Interviewer: The site has a striking arginine, held in a loop between strands. The target is a Flavobacterium protein containing a T9SS type C sorting signal domain, and the binder is a nanobody, numbered sequentially.

Target sequence: TNPVFNSNQVIIYKNPSNDFVINTGNAIMSIVKVFDIRGRLIQEKKAINANHTIINVGDTNEVLLVQITSQDGVVVTKKVIR

Starting nanobody: QVQLQESGGGLVQPGGSLRLSCAASGRIYRRRSVSWFRQAPGKEREFVAVAGSNDAENFYADSVQGRFTVSRDDAKNTVYLQMNSLKPEDTAVYYCAILGASYRYGDGNYWGQGTQVTVSS

Predicted complex (target, then binder):
Amino acid sequence: TNPVFNSNQVIIYKNPSNDFVINTGNAIMSIVKVFDIRGRLIQEKKAINANHTIINVGDTNEVLLVQITSQDGVVVTKKVIR
Amino acid sequence: QVQLQESGGGLVQPGGSLRLSCAASGRIYRRRSVSWFRQAPGKEREFVAVAGSNDAENFYADSVQGRFTVSRDDAKNTVYLQMNSLKPEDTAVYYCAILGASYRYGDGNYWGQGTQVTVSS
């Protein structure tokens, strides 16, 4: 099946190296953008073409907005606390 | 040309309620999350809430969790921010934004002009 890309299937957690690991289940992501609480773009990864990726955003005490775009152009935004 | 426009701001007493609207052009609205930010005098702009597109979840800054609710009316390309139990610290200019857009002739962030919310007795 070709499931619809939605927020419920996106899992983000930190690994022991303090990177964010993003897993989109059955969906393939193409781009991840990370914004800070001011709305500034602080990290971007393109051409992912996978259902998982690792993003290092450095040390921060603030909430981040992680925007994930599927290969079909569907966009999901998640709140992540460092 | 206006791409995003907020409305519904005003003066309200502490404990009161207010509903903001963010009207977007159809070009930038479709399948996009709409974010709310606010900026109080002398402070940096801060995140308030995200209205998710399609099945995406909505989420909120800790300072407004449980008091503010976002909703969408996709037929009108409009997002709402329902603000309840307002406090003087919620006084700010409220902005809606569509972040990280990729459109013909324009990648980037789209911001509204803002609407003033004042919570004061």
């Amino acid at each position: 099946t070709n499931p619809v890309f939605n927020s419920n299937q996106v899992i983000i957690y930190k690994n022991p190296s303090n990177d964010f690991v993003i897993n989109t289940g059955n969906a393939i992501m193409s781009i991840v953008k990370v914004f800070d609480i001011r709305g500034r773009l602080i990290q971007e990864k393109k051409a992912i073409n996978a259902n998982h990726t690792i993003i290092n955003v450095g040390d921060t005490n603030e909430v981040l907005l992680v925007q994930i775009t599927s290969q079909d152009g569907v966009v999901v935004t998640k709140k992540v606390i460092r | 040309q206006v791409q995003l426009q907020e409305s519904g701001g005003g003066l309200v007493q502490p404990g009161g309620s207010l509903r903001l609207s963010c009207a977007a052009s159809g070009r930038i609205y479709r399948r996009r999350s709409v974010s709310w930010f606010r900026q109080a005098p002398g402070k940096e702009r801060e995140f308030v809430a995200v209205a998710g597109s399609n099945d995406a979840e909505n989420f909120y800054a800790d300072s407004v969790q449980g008091r503010f609710t976002v909703s969408r009316d996709d037929a009108k390309n409009t997002v709402y921010l329902q603000m309840n139990s307002l406090k003087p610290e919620d006084t700010a200019v409220y902005y809606c934004a569509i972040l990280g857009a990729s459109y013909r002739y324009g990648d980037g962030n789209y911001w509204g002009q803002g609407t003033q919310v004042t919570v004061s007795s």

What meets that arginine?

Designer: The target's Arg38 forms a salt bridge with the nanobody's Glu44 and packs against its Phe37. These structures and all the binding outcomes are predictions, untested by experiment. Each round modifies the parent sequence, meaning the best design so far.

Interviewer: The first round pairs S33Y with A56N. Ser33, in CDR1, hydrogen-bonds to the target's Thr77, and Ala56, in CDR2, grazes its Ser7. Is affinity likely to rise or fall?

Designer: It is predicted to fall sharply, with no reliable binding pose. Tyrosine may be too bulky beside Thr77, but the two substitutions can't be judged separately.

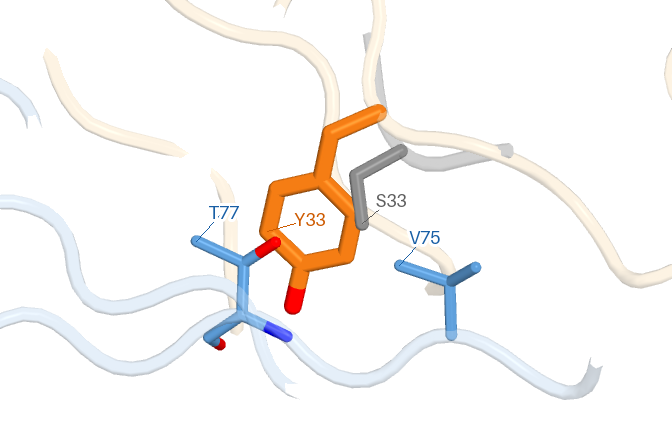
S33Y near the target's Val75 and Thr77, with the old side chain gray, the new one orange and target residues blue. Throughout, dashed lines are the polar contacts of just the one model drawn; the text goes by what most predictions agree on, which may be fewer bonds.

Interviewer: Glu57, in CDR2, lightly touches the target's Ser7 and Lys78. Could E57N give a tighter hold?

Designer: No, the predicted hold is looser, and the placement becomes uncertain. Asparagine is shorter and neutral, so a lost attraction to Lys78 is one possibility.

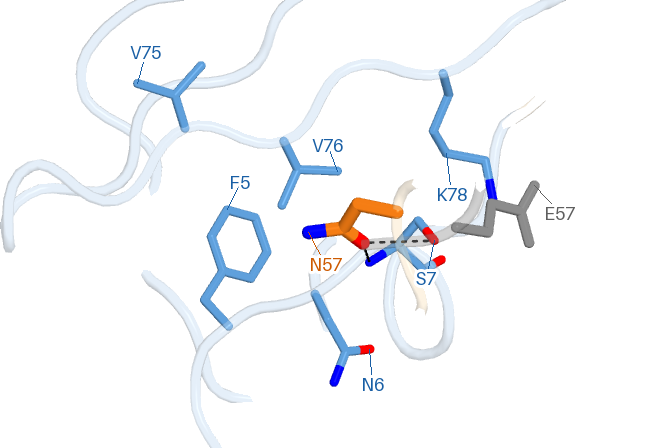
E57N with the target's Phe5, Asn6, Ser7, Val75, Val76 and Lys78.

Interviewer: Gly100, in CDR3, hydrogen-bonds through its backbone to the target's Lys33. How does G100Y affect recognition?

Designer: Recognition suffers badly in the prediction, and no convincing pose emerges. A broad, rigid ring may not fit beside the target's Lys33 and Phe35.

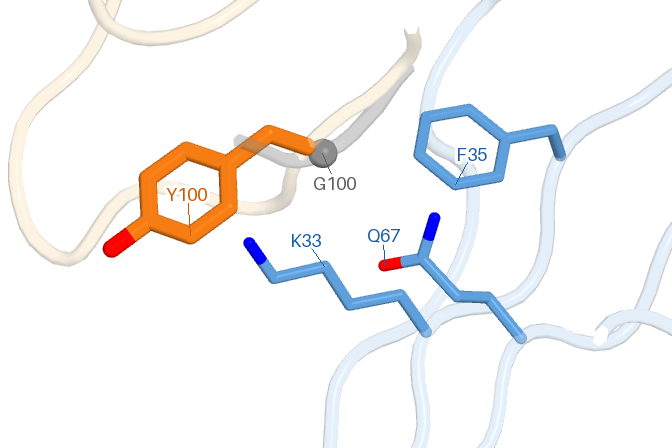
G100Y laid onto the parent's pose, near the target's Lys33, Phe35 and Gln67.

Interviewer: Take S33R with F59L. Ser33 bonds to Thr77, while Phe59, in CDR2, rests against the target's Leu65, Thr77, Lys78 and Lys79. Would binding differ?

Designer: Yes, it is expected to be much weaker, without a dependable pose. Leucine offers less flat surface than phenylalanine, and arginine puts a long, charged chain in a small residue's place. Either could be responsible.

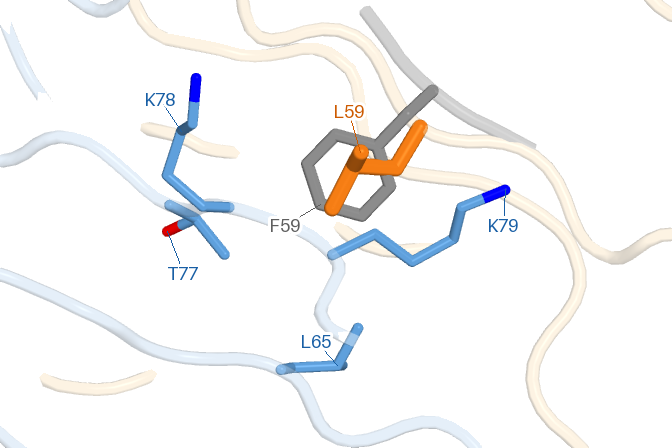
F59L laid onto the parent's pose, with the target's Leu65, Thr77, Lys78 and Lys79.

Interviewer: Now A56T with G100Y, replacing the alanine that grazes Ser7 and the glycine bonded to Lys33. Stronger or weaker?

Designer: Far weaker, as modelled, with the pose unresolved. G100Y does that alone, so we learn little about threonine at 56.

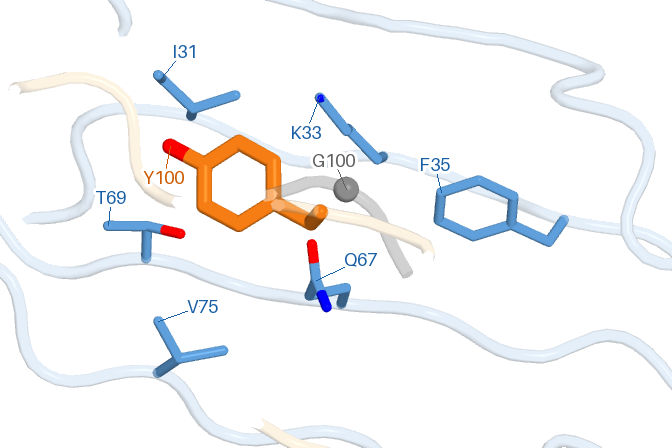
G100Y among the target's Ile31, Lys33, Phe35, Gln67, Thr69 and Val75.

Interviewer: Leu99, in CDR3, lies against the target's Phe35, and its backbone bonds to Gln67. Does L99I gain or lose affinity?

Designer: It loses a great deal of predicted affinity and has no trustworthy pose. Isoleucine is just as hydrophobic but branches next to the backbone, which could disturb both the packing and that bond.

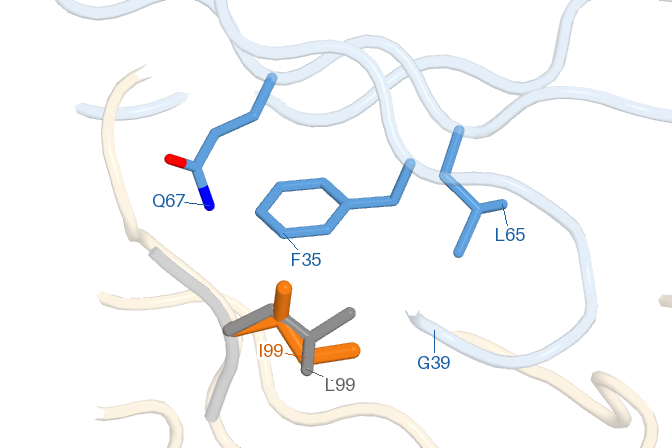
L99I laid onto the parent's pose, near the target's Phe35, Gly39, Leu65 and Gln67.

Interviewer: Could G100M, at the glycine whose backbone bonds to Lys33, tighten the hold?

Designer: Yes, the predicted hold is tighter, and this becomes the parent sequence. Met100 keeps the bond, and its CDR3 neighbours join in: Ala101's backbone bonds to the target's Lys33, Ser102 bonds to the target's Glu44, and Tyr103 packs against Leu41. Methionine may settle the loop while bending into space that tyrosine's ring cannot use.

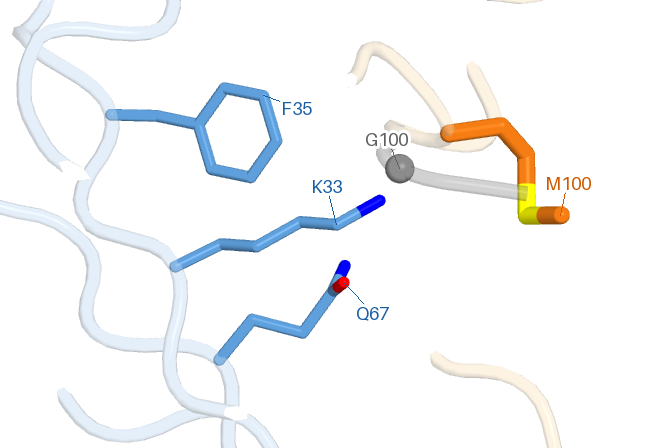
G100M beside the target's Lys33, Phe35 and Gln67.

Interviewer: What about recognition with F59L plus N109W? Phe59 covers the patch from Leu65 to Lys79, and Asn109, in CDR3, bonds to the backbone of the target's Gly39.

Designer: Predicted recognition deteriorates greatly, leaving no credible pose. Leucine could thin the packing, and tryptophan is probably too large to reproduce asparagine's bond. Their shares of the loss are unknown.

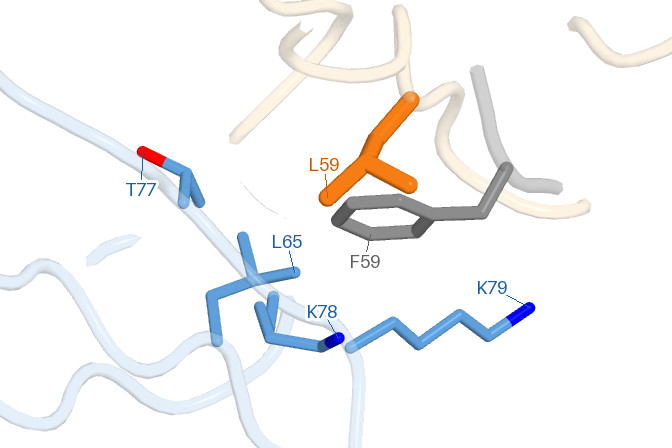
F59L with the target's Leu65, Thr77, Lys78 and Lys79.

Interviewer: Arg32, in CDR1, leans on the target's Val75. Would R32F bind any differently?

Designer: Yes, much more weakly by prediction, with no settled placement. The contact doesn't explain this, since phenylalanine should suit a valine neighbour.

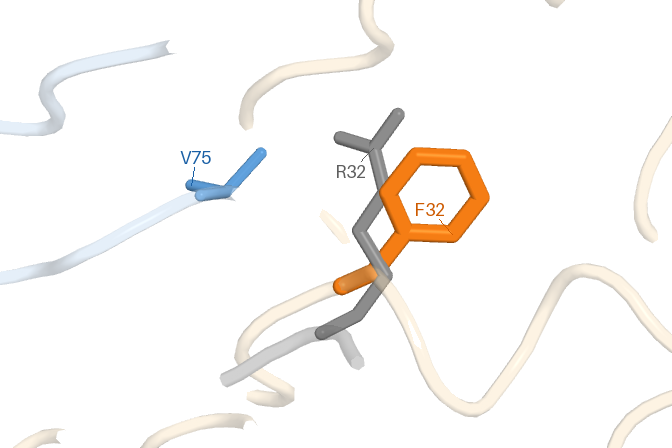
R32F beside the target's Val75.

Interviewer: Consider S33P with S53L. Ser33 bonds to Thr77, and Ser53, in CDR2, to the backbone of the target's Val75. Stronger or weaker?

Designer: Stronger in the prediction, so both enter the parent sequence. Both serine bonds disappear. Pro33 packs against Val75 while Arg32 lets go, and Leu53 only brushes Val74 and Val75. The nanobody's Glu57 now contacts the target's Asn6 and bonds to Ser7's side chain and backbone. Compact, nonpolar proline plausibly suits valine, and CDR2 may shift, but neither substitution can claim the gain alone.

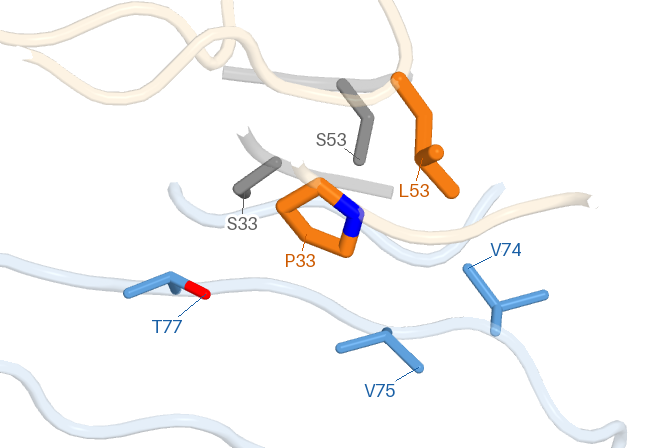
S33P and S53L near the target's Val74, Val75 and Thr77.

Interviewer: Next, P33Y with F59K, replacing the proline on Val75 and the ring on Leu65, Thr77, Lys78 and Lys79. Gain or loss?

Designer: A large predicted loss, and the pose is in doubt. Tyrosine may crowd position 33, while lysine brings positive charge toward two target lysines. Both could contribute.

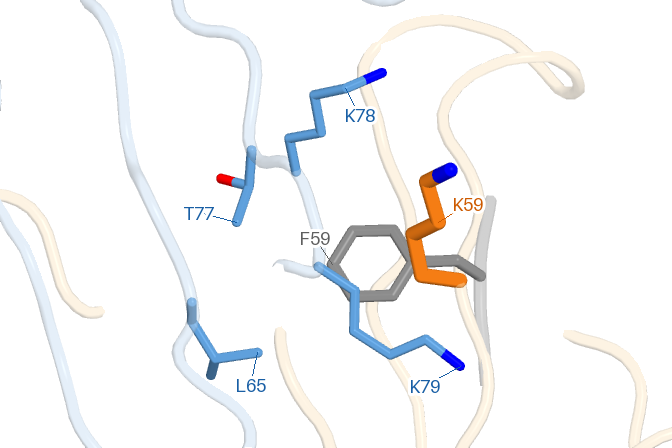
F59K laid onto the parent's pose, with the target's Leu65, Thr77, Lys78 and Lys79.

Interviewer: Glu57 now touches Asn6 and Ser7 and bonds to the latter. Could E57D give a tighter hold?

Designer: Yes, the computed hold tightens, and Asp57 joins the parent sequence. It keeps the Ser7 bonds and the Asn6 packing, and the nanobody's Ala56 adds a backbone bond to Ser7. The shorter acid probably draws CDR2 closer while keeping the charge that asparagine lacks.

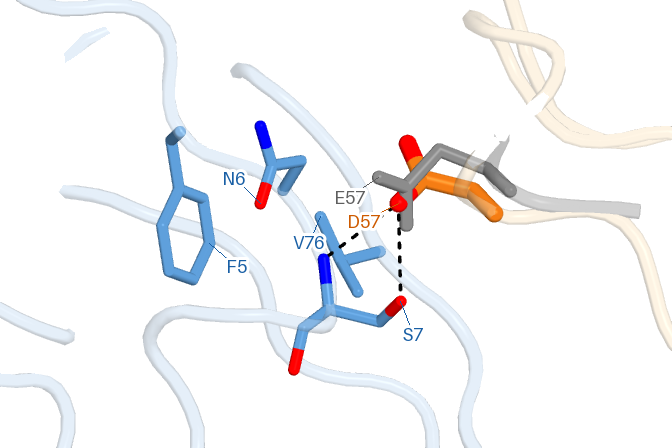
E57D with the target's Phe5, Asn6, Ser7 and Val76.

Interviewer: How do D57N and Y103W affect recognition? Asp57 holds Asn6 and Ser7. Tyr103 lies on the target's Leu41, Gln43 and Glu44, bonding to Gln43 and, through its backbone, to Glu44.

Designer: Recognition is predicted to suffer greatly. Asn57 bonds to the Phe5 and Ser7 backbones but loses Ser7's side chain. Trp103 adds packing on Ile42 but drops the Gln43 bond. Ala56 gains contact with Asn6, yet backbone bonds from the nanobody's Arg45 to Arg38 and Tyr60 to Lys79 vanish. The extra packing apparently can't repay the lost bonds, though neither substitution is isolated here.

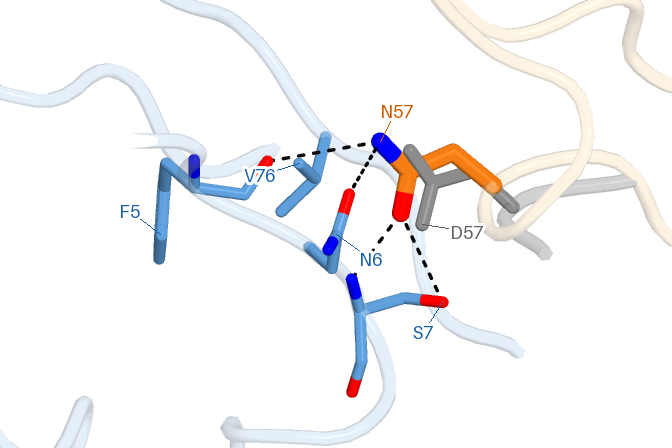
D57N with the target's Phe5, Asn6, Ser7 and Val76.

Interviewer: Would N109R, at the asparagine bonded to Gly39's backbone, change binding?

Designer: Yes, modelled binding is far weaker, with no pose to rely on. Arginine may overshoot that backbone and be repelled by the target's Arg38 and Arg40.

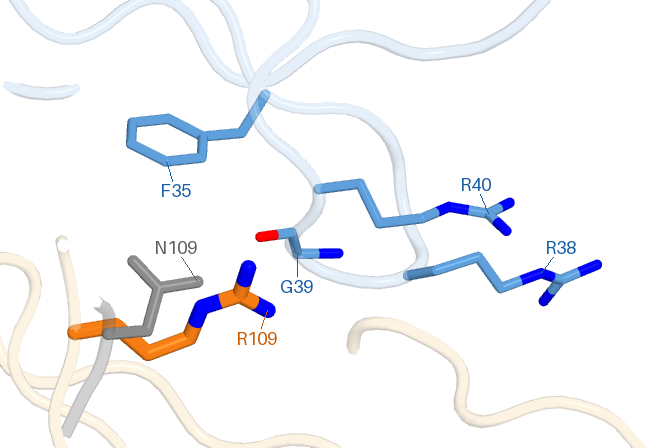
N109R laid onto the parent's pose, near the target's Phe35, Arg38, Gly39 and Arg40.

Interviewer: Ser102 now only skims the target's Lys33, Leu41 and Glu44. Is S102Y stronger or weaker?

Designer: Weaker, as predicted. Tyr102 finds no lasting contact. Ala101 trades its Lys33 bond for packing on Phe35, and Tyr103 stops packing on Leu41 and Gln43, suggesting that the loop rearranges.

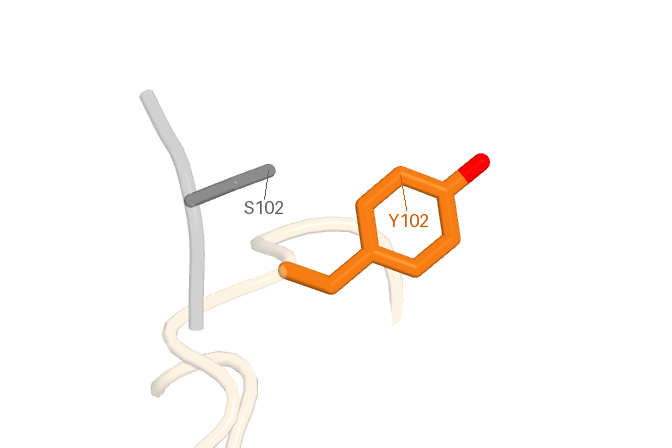
S102Y, with the parent laid onto the new pose and no target residue close enough to draw.

Interviewer: And S102D, at that same lightly touching serine? Gain or loss?

Designer: A predicted loss. Asp102 makes no persistent contact, and Ala101 makes the same trade. Tyr103 loses its packing on Gln43, and Asp57 its packing on Asn6. Since such different replacements have similar effects, serine probably helps shape the loop.

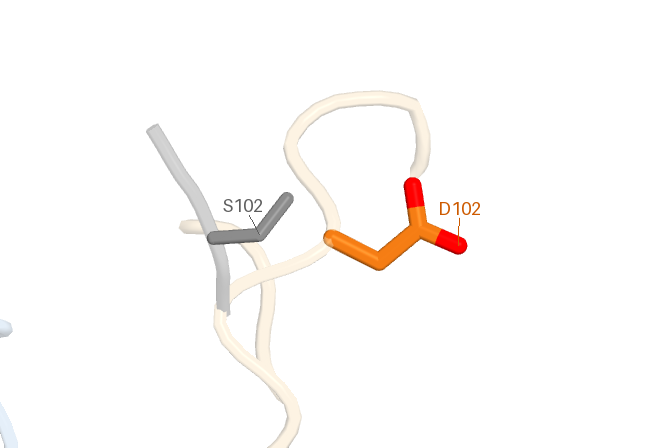
S102D, with the parent laid onto the new pose and no target residue within drawing range.

Interviewer: Which design comes out best overall?

Designer: The one carrying S33P, S53L, E57D and G100M. Its predicted binding is far better than the starting nanobody's, and its interface is modelled with confidence.

Final sequence: QVQLQESGGGLVQPGGSLRLSCAASGRIYRRRPVSWFRQAPGKEREFVAVAGLNDADNFYADSVQGRFTVSRDDAKNTVYLQMNSLKPEDTAVYYCAILMASYRYGDGNYWGQGTQVTVSS

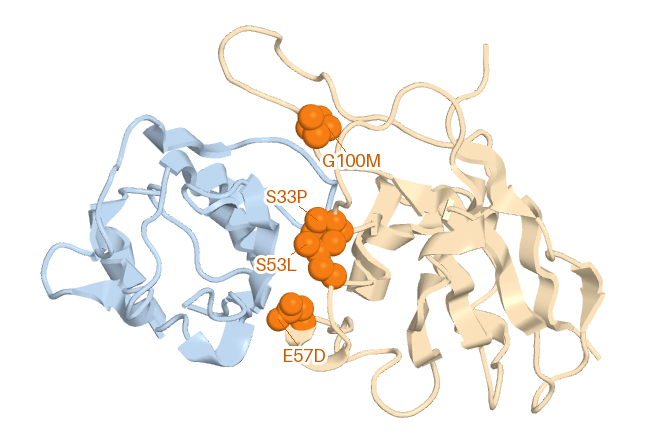
The whole final complex, with the target pale blue, the nanobody pale orange and side chains that differ from the start as orange spheres.

Interviewer: So what does this target want from a binder?

Designer: The predictions favor a framework that grips the target's loop from Ile37 to Gly39, using aromatic Phe37 and Phe47, acidic Glu44 and hydrogen bonds from Arg45. Tyr60 and Asp62 engage the target's Lys79. These positions are never varied, so the evidence is their contacts alone.

In CDR1 and CDR2, the predictions favor compact Pro33 against Val75, introduced together with Leu53, and a short acid at 57 for Asn6 and Ser7. Phe59 seems worth keeping against Leu65, Thr77 and the lysines, although it only ever changes alongside another residue.

In CDR3, they favor leucine at 99 against Phe35, flexible methionine at 100 with backbone bonds to Lys33, serine at 102, tyrosine at 103 along Leu41 to Glu44, and a small amide at 109 for Gly39.

They argue against phenylalanine at 32, asparagine at 57, isoleucine at 99, tyrosine at 100, tyrosine or aspartate at 102, and arginine at 109. Less certainly, because those substitutions come in pairs, they discourage bulky residues at 33, leucine or lysine at 59, and tryptophan at 103 or 109.